The binder covers a largely helical surface on a putative signal-transduction protein from Acidilobus that contains cAMP-binding and CBS domains. Aliphatic and aromatic side chains make up much of this surface, with polar and basic residues among them and in the adjoining loops.

The target sequence, which may represent a single domain, is: MKASQLLEYSEPIYVHPSTTIADVARLMLDMKADVVLVKSGSKVLGIVTEHDIVRALATGLSPESEVSRIMSTNLVVAKKDEPLTSVVNKMLESNIRHIPIVTDKGDIIGVLNIKDVVRAFAAFSAWP

The starting design is an 88-residue minibinder: NPPSEEGLSPEEKAELRQAEIEEMFLHITLLGAFLLQWDSPEIKRKVRAFQVEARAKGRAQADEVYNEFLKLMRELEPLLMNAKDPAQ

In silico complex, binder last:
Amino acid sequence: MKASQLLEYSEPIYVHPSTTIADVARLMLDMKADVVLVKSGSKVLGIVTEHDIVRALATGLSPESEVSRIMSTNLVVAKKDEPLTSVVNKMLESNIRHIPIVTDKGDIIGVLNIKDVVRAFAAFSAWP
Amino acid sequence: NPPSEEGLSPEEKAELRQAEIEEMFLHITLLGAFLLQWDSPEIKRKVRAFQVEARAKGRAQADEVYNEFLKLMRELEPLLMNAKDPAQ
């Protein structure tokens, strides 16, 4: 089973590094997304989850602070044709719940959430 | 989709089956390790109980173990949607 087979249909959601935490939170709510990528021009700089937003506000950061202050910049990615077991192992070893899926050219085609993996196995037909 | 078995020797069929069993147990091991990190006593109890039974049955009962793993995933899905994620 390949990681790309579990991707939901949707483009990754991108924000600019100067986007405020409040605006990212609003975008996540509007788009029903739990993750965004931070991009400047063509360069992806980092990743931000709902948990990162909650943590920032709980620790006293202003909602008007730039999202770049809270993003994770150590991007661990997986290839679209990489076996799912390899991808899950990367996520476990890096202690991440979200991993960008990339083409051979490095283009991001989606973000795999570990909950999506569980949902895929939960939806897998039982043997008759 | 599993590869076709048409035209395969008995040895080739056995090799494909063994590879399938190893992949099943890799899924079980890696997802089990992830789910044990969740900050939920209920999720941890369910995963640990499954792991005990899976070890007792082993690869000799791989299909039964994998079907139990799929049942576990169905039980855990609603719990994961409602549980707090402690990481990233």
């Amino acid at each position: 089973m390949k990681a790309s087979q579990l991707l939901e249909y949707s483009e990754p959601i991108y924000v600019h590094p100067s986007t405020t935490i409040a605006d990212v939170a609003r975008l996540m709510l509007d788009m029903k997304a739990d993750v965004v990528l931070v991009k400047s021009g063509s360069k992806v700089l980092g990743i931000v989850t709902e948990h990162d937003i909650v943590r920032a506000l709980a620790t006293g950061l202003s909602p008007e602070s730039e999202v770049s202050r809270i993003m994770s910049t150590n991007l661990v990615v997986a290839k679209k044709d990489e076996p799912l077991t390899s991808v899950v192992n990367k996520m476990l070893e890096s202690n991440i719940r979200h991993i960008p899926i990339v083409t051979d050219k490095g283009d991001i085609i989606g973000v795999l959430n570990i909950k999506d993996v569980v949902r895929a196995f939960a939806a897998f037909s039982a043997w008759p | 989709n599993p590869p076709s078995e048409e035209g395969l020797s008995p040895e080739e069929k056995a090799e494909l089956r063994q590879a399938e069993i190893e992949e099943m147990f890799l899924h079980i091991t890696l997802l089990g390790a992830f789910l044990l990190q969740w900050d939920s006593p209920e999720i941890k109890r369910k995963v640990r109980a499954f792991q005990v039974e899976a070890r007792a049955k082993g690869r000799a009962q791989a299909d039964e173990v994998y079907n139990e793993f799929l049942k576990l995933m169905r039980e855990l899905e609603p719990l994961l949607m409602n549980a707090k994620d402690p990481a990233q």

The binder meets the target mainly through helix 2, helix 4 and the loop that follows each. All structures and binding outcomes here are computed predictions, not measurements. Each design is made from, and compared with, the best one so far, called the parent.

## Design 1: p.Gln88Met

The edit p.Gln88Met, at the binder's C terminus, is predicted to be neutral. Gln88 makes a backbone hydrogen bond to target Thr49, whereas methionine only grazes target His51. The hydrogen bond appears to contribute little, as is common at a mobile chain end. The starting design remains the parent.

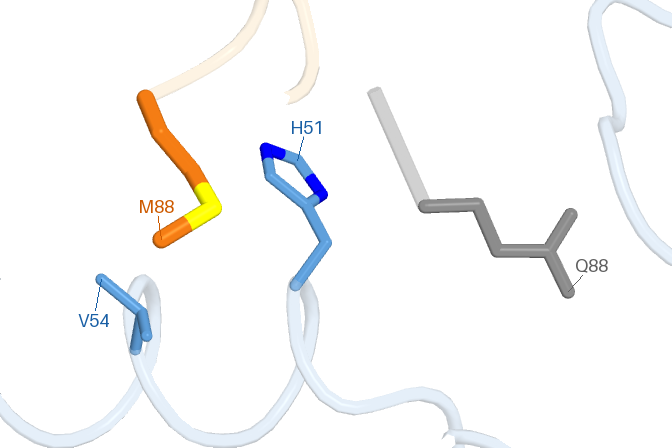
The p.Gln88Met site near target His51 and Val54, with the old binder laid onto the new pose, the old side chain gray, the new one orange and target residues blue. Only one of the repeated predictions is pictured each time, with dashes for its possible hydrogen bonds; only those that persist from model to model count as bonds in the text.

## Design 2: p.Trp38Phe

In the loop after helix 2, p.Trp38Phe leaves predicted stability about the same. Tryptophan lies against target Arg97, Ile114 and Lys115. Phenylalanine keeps Arg97 and Ile114, while binder Leu80 picks up packing with Lys115. A smaller aromatic ring seems sufficient, but the parent keeps Trp38.

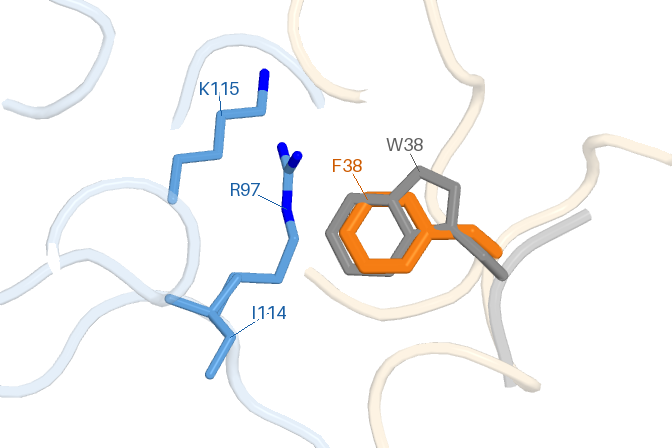
The edit p.Trp38Phe beside target Arg97, Ile114 and Lys115.

## Design 3: p.Glu23Phe and p.Phe34Leu

Together, the helix 2 edits p.Glu23Phe and p.Phe34Leu are predicted to destabilize the complex. Binder position 23 trades a glancing contact with target Met1 for packing against Thr85. At position 34, leucine retains target Met91, Leu92 and Ile114 but no longer reaches Arg97. Binder Leu30 also loses target Asn89, although binder Arg74 gains a hydrogen bond to the target backbone at Ala122. The lost packing may outweigh the gains, but neither edit can be blamed alone. Both are dropped.

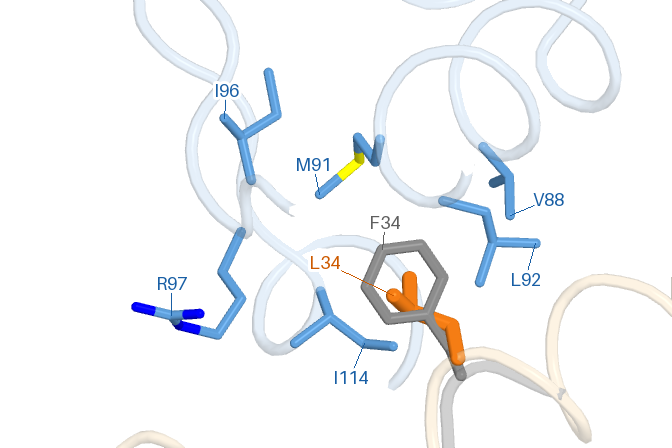
The edit p.Phe34Leu among target Val88, Met91, Leu92, Ile96, Arg97 and Ile114.

## Design 4: p.Phe34Ile and p.Gln37Arg

Also in helix 2, p.Phe34Ile and p.Gln37Arg are jointly predicted to stabilize the complex. Isoleucine keeps target Leu92 and Ile114 while giving up Met91 and Arg97. Binder Gln37 only brushes target Leu92, Asn95 and Arg97, whereas the longer arginine forms hydrogen bonds to Asn95 and the backbone of Leu92. Carbonyls near the end of a helix often lack partners, which may suit such a donor.

Elsewhere, binder Arg17 and Ile21 meet target Trp127, and binder Leu30 shifts from target Thr85 to Val88. The gain belongs to the pair, and both edits enter the parent.

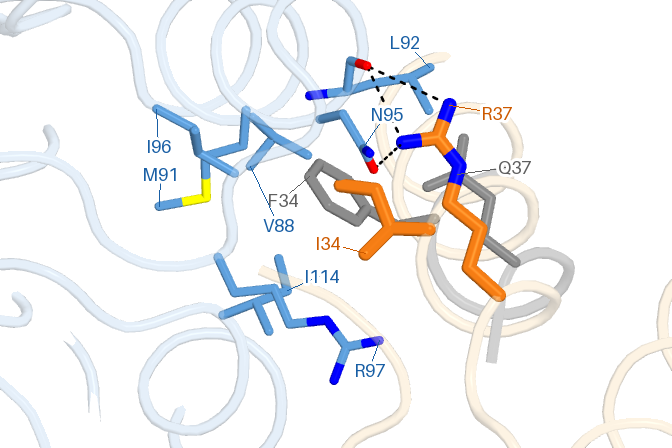
The edits p.Phe34Ile and p.Gln37Arg with target residues including Met91, Leu92, Asn95, Arg97 and Ile114.

## Design 5: p.Glu77Asp

Shortening a helix 4 side chain with p.Glu77Asp is predicted to be neutral. Both acids rest against target Arg119 and form a salt bridge with it, so the pairing seems to tolerate either length. Binder Arg17 and Ile21 lose target Trp127 at no evident cost. Glu77 stays.

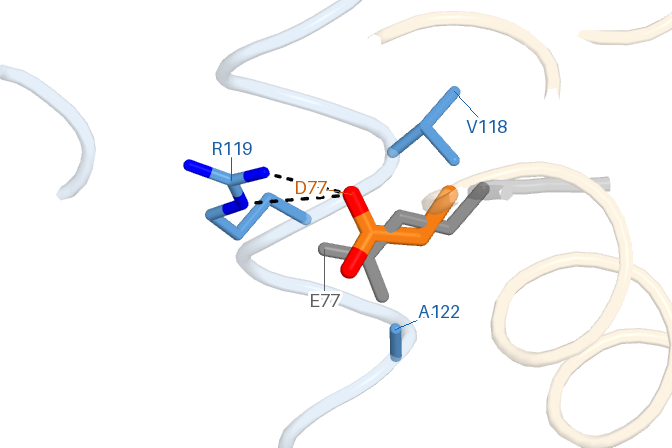
The edit p.Glu77Asp opposite target Val118, Arg119 and Ala122.

## Design 6: p.Leu70Phe

The helix 4 edit p.Leu70Phe is predicted to be beneficial. Leucine contacts target Phe121, Phe124 and Ala126, and phenylalanine keeps these and adds Trp127. A broad ring probably fits this aromatic cluster more fully. The gain comes even though binder Arg17 and Ile21 lose target Trp127, binder Trp38 loses target Lys115, and binder Arg37 approaches the like charge of target Arg97. Phe70 is carried forward.

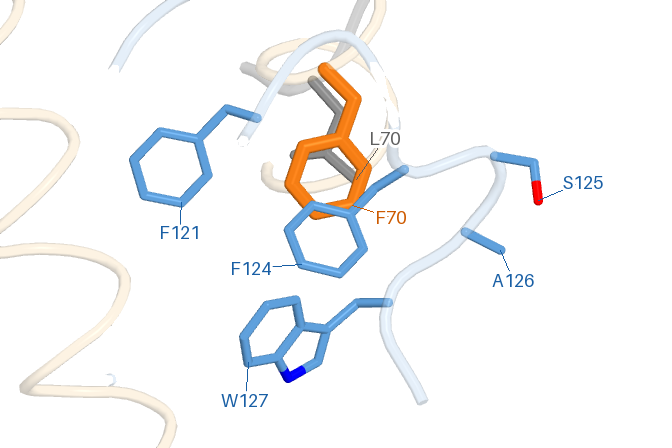
The edit p.Leu70Phe with target Phe121, Phe124, Ser125, Ala126 and Trp127.

## Design 7: p.Tyr66Arg

One helical turn earlier, p.Tyr66Arg is predicted neither to stabilize nor to destabilize the complex. Both residues lie against target Trp127, perhaps because a flat guanidinium group can stand in for a ring. New contacts from binder His27 and Phe69 to target Trp127, and from binder Phe70 to target Ser125, bring no clear advantage. The parent is unchanged.

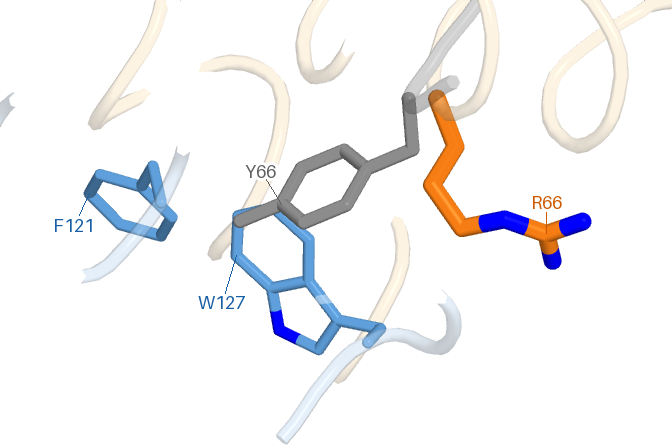
The edit p.Tyr66Arg near target Phe121 and Trp127.

## Design 8: p.Asp85Trp

In the binder's C-terminal loop, p.Asp85Trp is predicted to be strongly deleterious. Aspartate sits against target Arg97 and forms a salt bridge with it. With tryptophan, the model gives no reliable arrangement from which to read new contacts. Loss of the charge pair, added bulk or both could be responsible. Asp85 is retained.

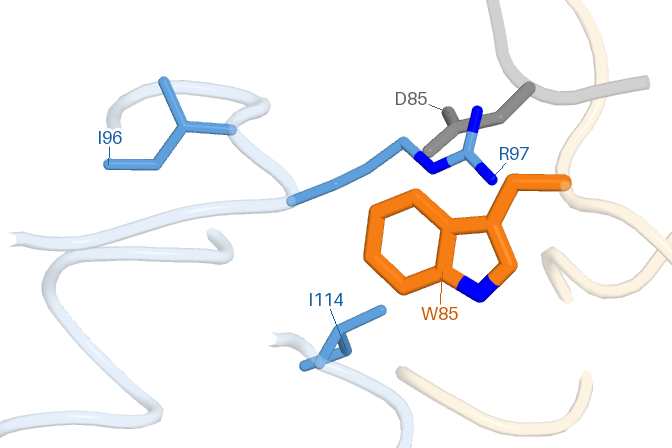
The edit p.Asp85Trp with target Ile96, Arg97 and Ile114.

## Design 9: p.Met73Val and p.Ala87Val

Combining p.Met73Val in helix 4 with p.Ala87Val in the terminal loop is predicted to destabilize the complex greatly. Binder Met73 spans target Val118, Phe121 and Ala122, and the shorter valine misses Val118. Binder Ala87 touches target Arg97, whereas Val87 finds no consistent partner.

Binder Met24 also loses target Trp127, and binder His27 loses target Leu84 and Thr85, while binder Ile34, Trp38 and Phe70 gain contacts. Valine's short reach and low helix propensity make position 73 a plausible cause, but the edits are not separated. Neither is kept.

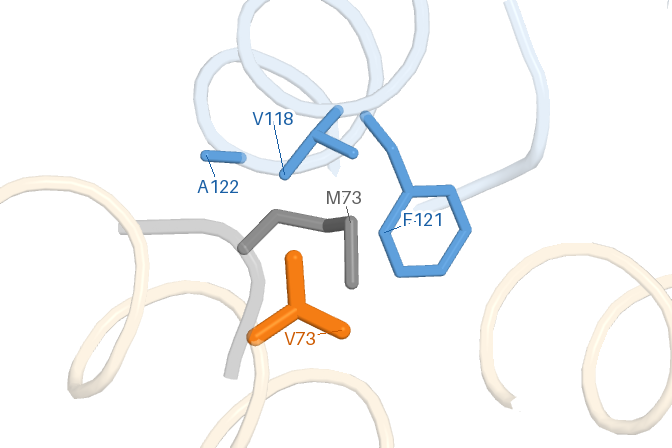
The edit p.Met73Val facing target Val118, Phe121 and Ala122.

## Design 10: p.Glu23Thr

The prediction for p.Glu23Thr, in helix 2, is neutral. In this parent, glutamate hydrogen-bonds to the backbone of target Met1, while threonine makes only slight contact with target Thr85. The bond seems dispensable, possibly because water can replace it. The edit is set aside.

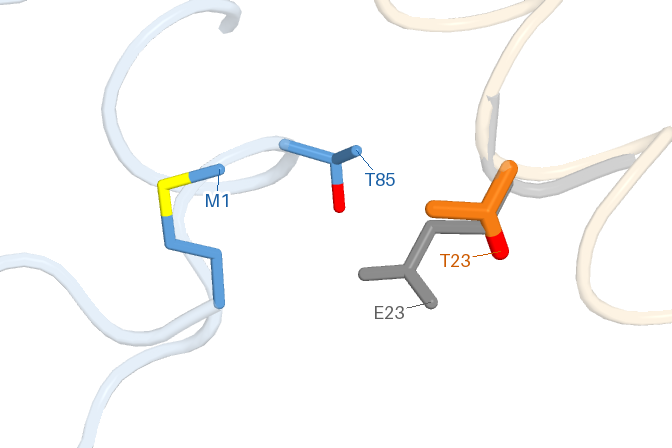
The edit p.Glu23Thr with target Met1 and Thr85.

## Design 11: p.Glu77Gln

Replacing an acid with its amide, p.Glu77Gln is predicted to be deleterious. Glutamine still lies against target Arg119 but cannot form the salt bridge. Binder Arg37 moves away from the like charge of target Arg97, without making up the loss. Since aspartate is tolerated in design 5, charge appears to matter more than length here. The parent keeps Glu77.

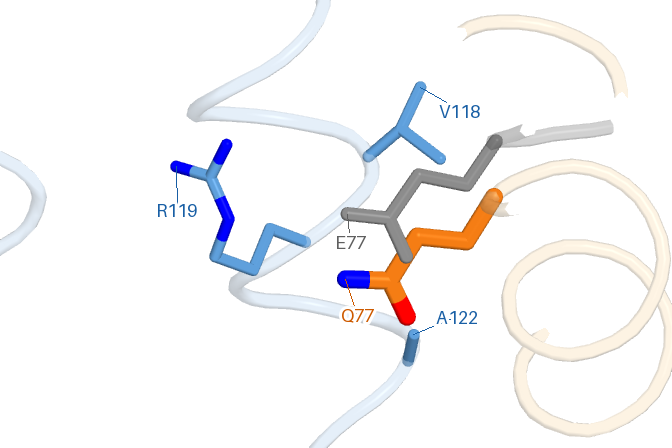
The edit p.Glu77Gln opposite target Val118, Arg119 and Ala122.

## Design 12: p.Phe70Met

The edit p.Phe70Met is predicted to destabilize the complex. Methionine contacts target Phe124, Ser125 and Ala126 but gives up Phe121 and Trp127. Binder Arg17, Ile21 and Trp38 recover the contacts lost in design 6, and the like charges separate, yet this does not compensate. Both leucine and methionine thus fare worse than phenylalanine, suggesting that a ring best bridges the target's aromatic residues. Phe70 stays.

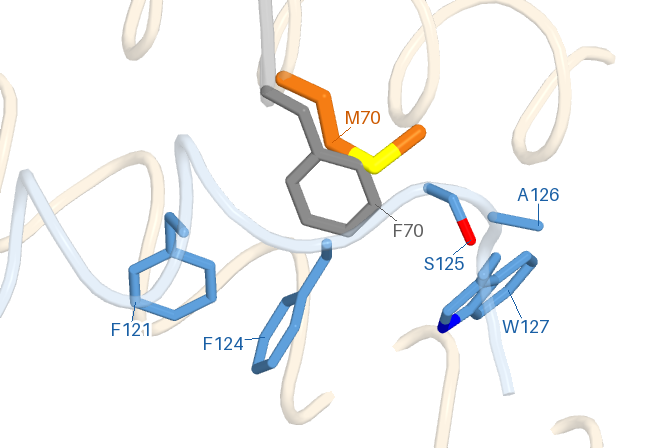
The edit p.Phe70Met with target Phe121, Phe124, Ser125, Ala126 and Trp127.

## Design 13: p.His27Leu

In helix 2, p.His27Leu is predicted to be beneficial. Leucine keeps histidine's contacts with target Leu84, Thr85 and Phe121 and adds Val88. This mostly nonpolar patch probably prefers a side chain with no polar nitrogens to bury. Binder Arg37 also draws away from target Arg97, while binder Leu31 loses target Phe121 and binder Leu80 loses its backbone hydrogen bond to target Lys115. Leu27 joins the parent.

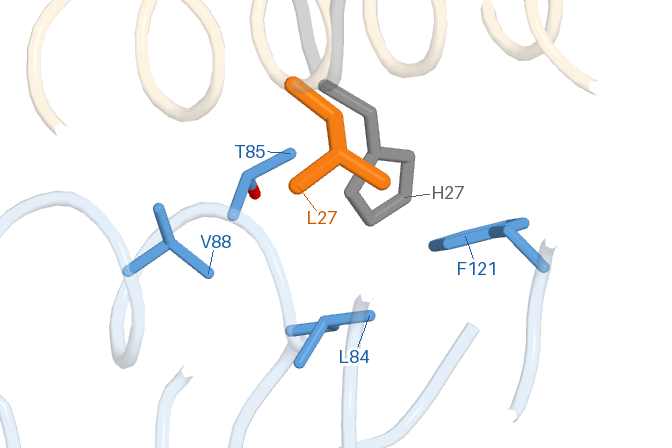
The edit p.His27Leu among target Leu84, Thr85, Val88 and Phe121.

## Design 14: p.Arg37Val

A strongly deleterious effect is predicted for p.Arg37Val. Arginine hydrogen-bonds to target Asn95 and the Leu92 backbone, which valine's side chain cannot do. The new placement is too uncertain to assign contacts, but a short, branched, nonpolar residue seems ill suited to this polar site. Arg37 is retained.

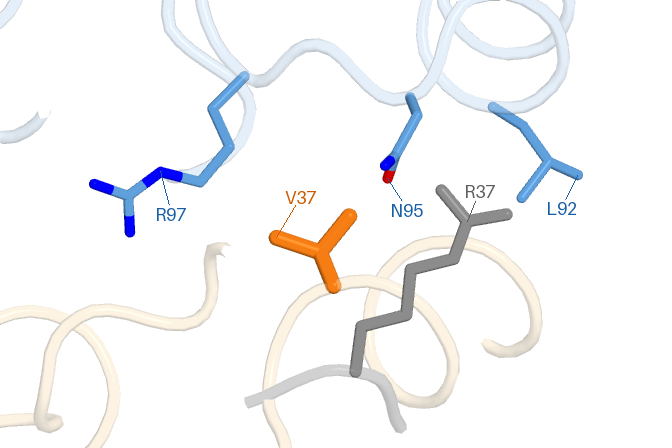
The edit p.Arg37Val near target Leu92, Asn95 and Arg97.

## Design 15: p.Leu26Phe and p.Tyr66Leu

The pairing of p.Leu26Phe in helix 2 with p.Tyr66Leu in helix 4 is predicted to be neutral. Phenylalanine settles against target Thr85, which binder Leu26 only skims. Binder Leu66 reaches target Trp127, whereas Tyr66 has no persistent contact in this parent. Binder Arg17 also gains a hydrogen bond to the target backbone at Pro128. These added contacts do not explain the unchanged outcome, and neither edit is adopted.

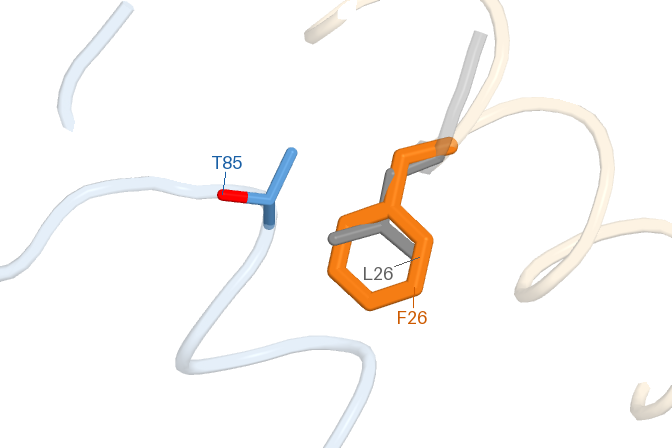
The edit p.Leu26Phe beside target Thr85.

## Design 16: p.Arg37Gln and p.Pro86Gly

With p.Arg37Gln in helix 2 and p.Pro86Gly in the terminal loop, predicted stability is about the same. Glutamine exchanges arginine's hydrogen bonds to target Leu92 and Asn95 for one to Arg97. Glycine loses proline's contact with target Arg97, but binder Ile34, Asp85 and Ala87 gain packing there. Set against valine, this suggests that position 37 can use either long hydrogen-bonding side chain, although the accompanying edit limits the inference. The parent stands.

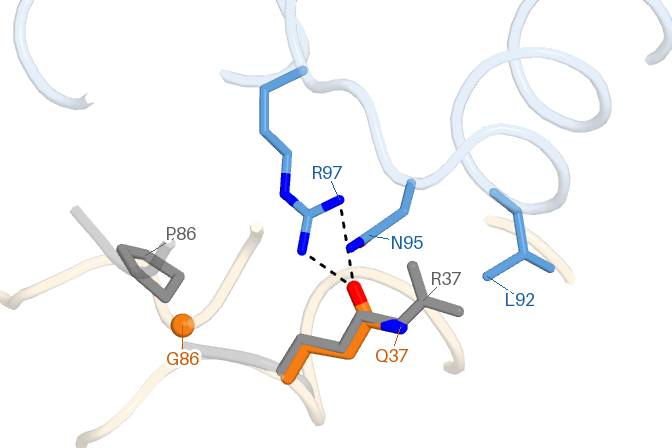
The edits p.Arg37Gln and p.Pro86Gly with target Leu92, Asn95 and Arg97.

## What the target wants from a binder

Design 13 is the best of the series. It carries p.His27Leu, p.Phe34Ile, p.Gln37Arg and p.Leu70Phe, and is predicted to form a far more stable complex than the starting design, with a confidently modelled interface.

Its sequence is: NPPSEEGLSPEEKAELRQAEIEEMFLLITLLGAILLRWDSPEIKRKVRAFQVEARAKGRAQADEVYNEFFKLMRELEPLLMNAKDPAQ

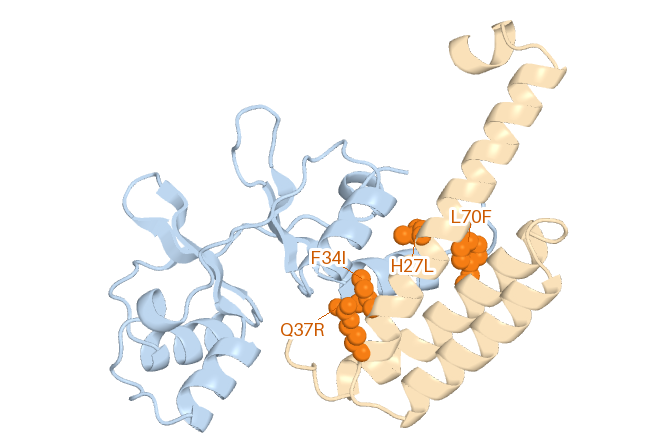
The whole final complex, with the target pale blue, the binder pale orange and side chains that differ from the start as orange spheres.

The predictions favor a nonpolar core built from both binder helices. On helix 2, they favor leucine at position 27, against target Leu84, Thr85, Val88 and Phe121. Binder Ile34 covers target Met91, Leu92 and Ile114, although its benefit is seen only as part of a pair. On helix 4, they favor an aromatic ring at position 70, among target Phe121, Phe124 and Trp127, and probably a long nonpolar side chain at 73 that reaches target Val118. Either tryptophan or phenylalanine serves at binder position 38.

Around this core, the predictions favor a long hydrogen-bonding residue at binder position 37, aspartate at 85 opposite target Arg97, and an acid at 77 beside target Arg119, although the final model shows that last pair in contact without a salt bridge. Binder positions 23, 26, 66 and 88 each accept a substitution with little predicted effect. The changes to avoid are valine at 37, a non-aromatic residue at 70, loss of the charge at 77, tryptophan at 85, valines at both 73 and 87, and the pairing of Phe23 with Leu34.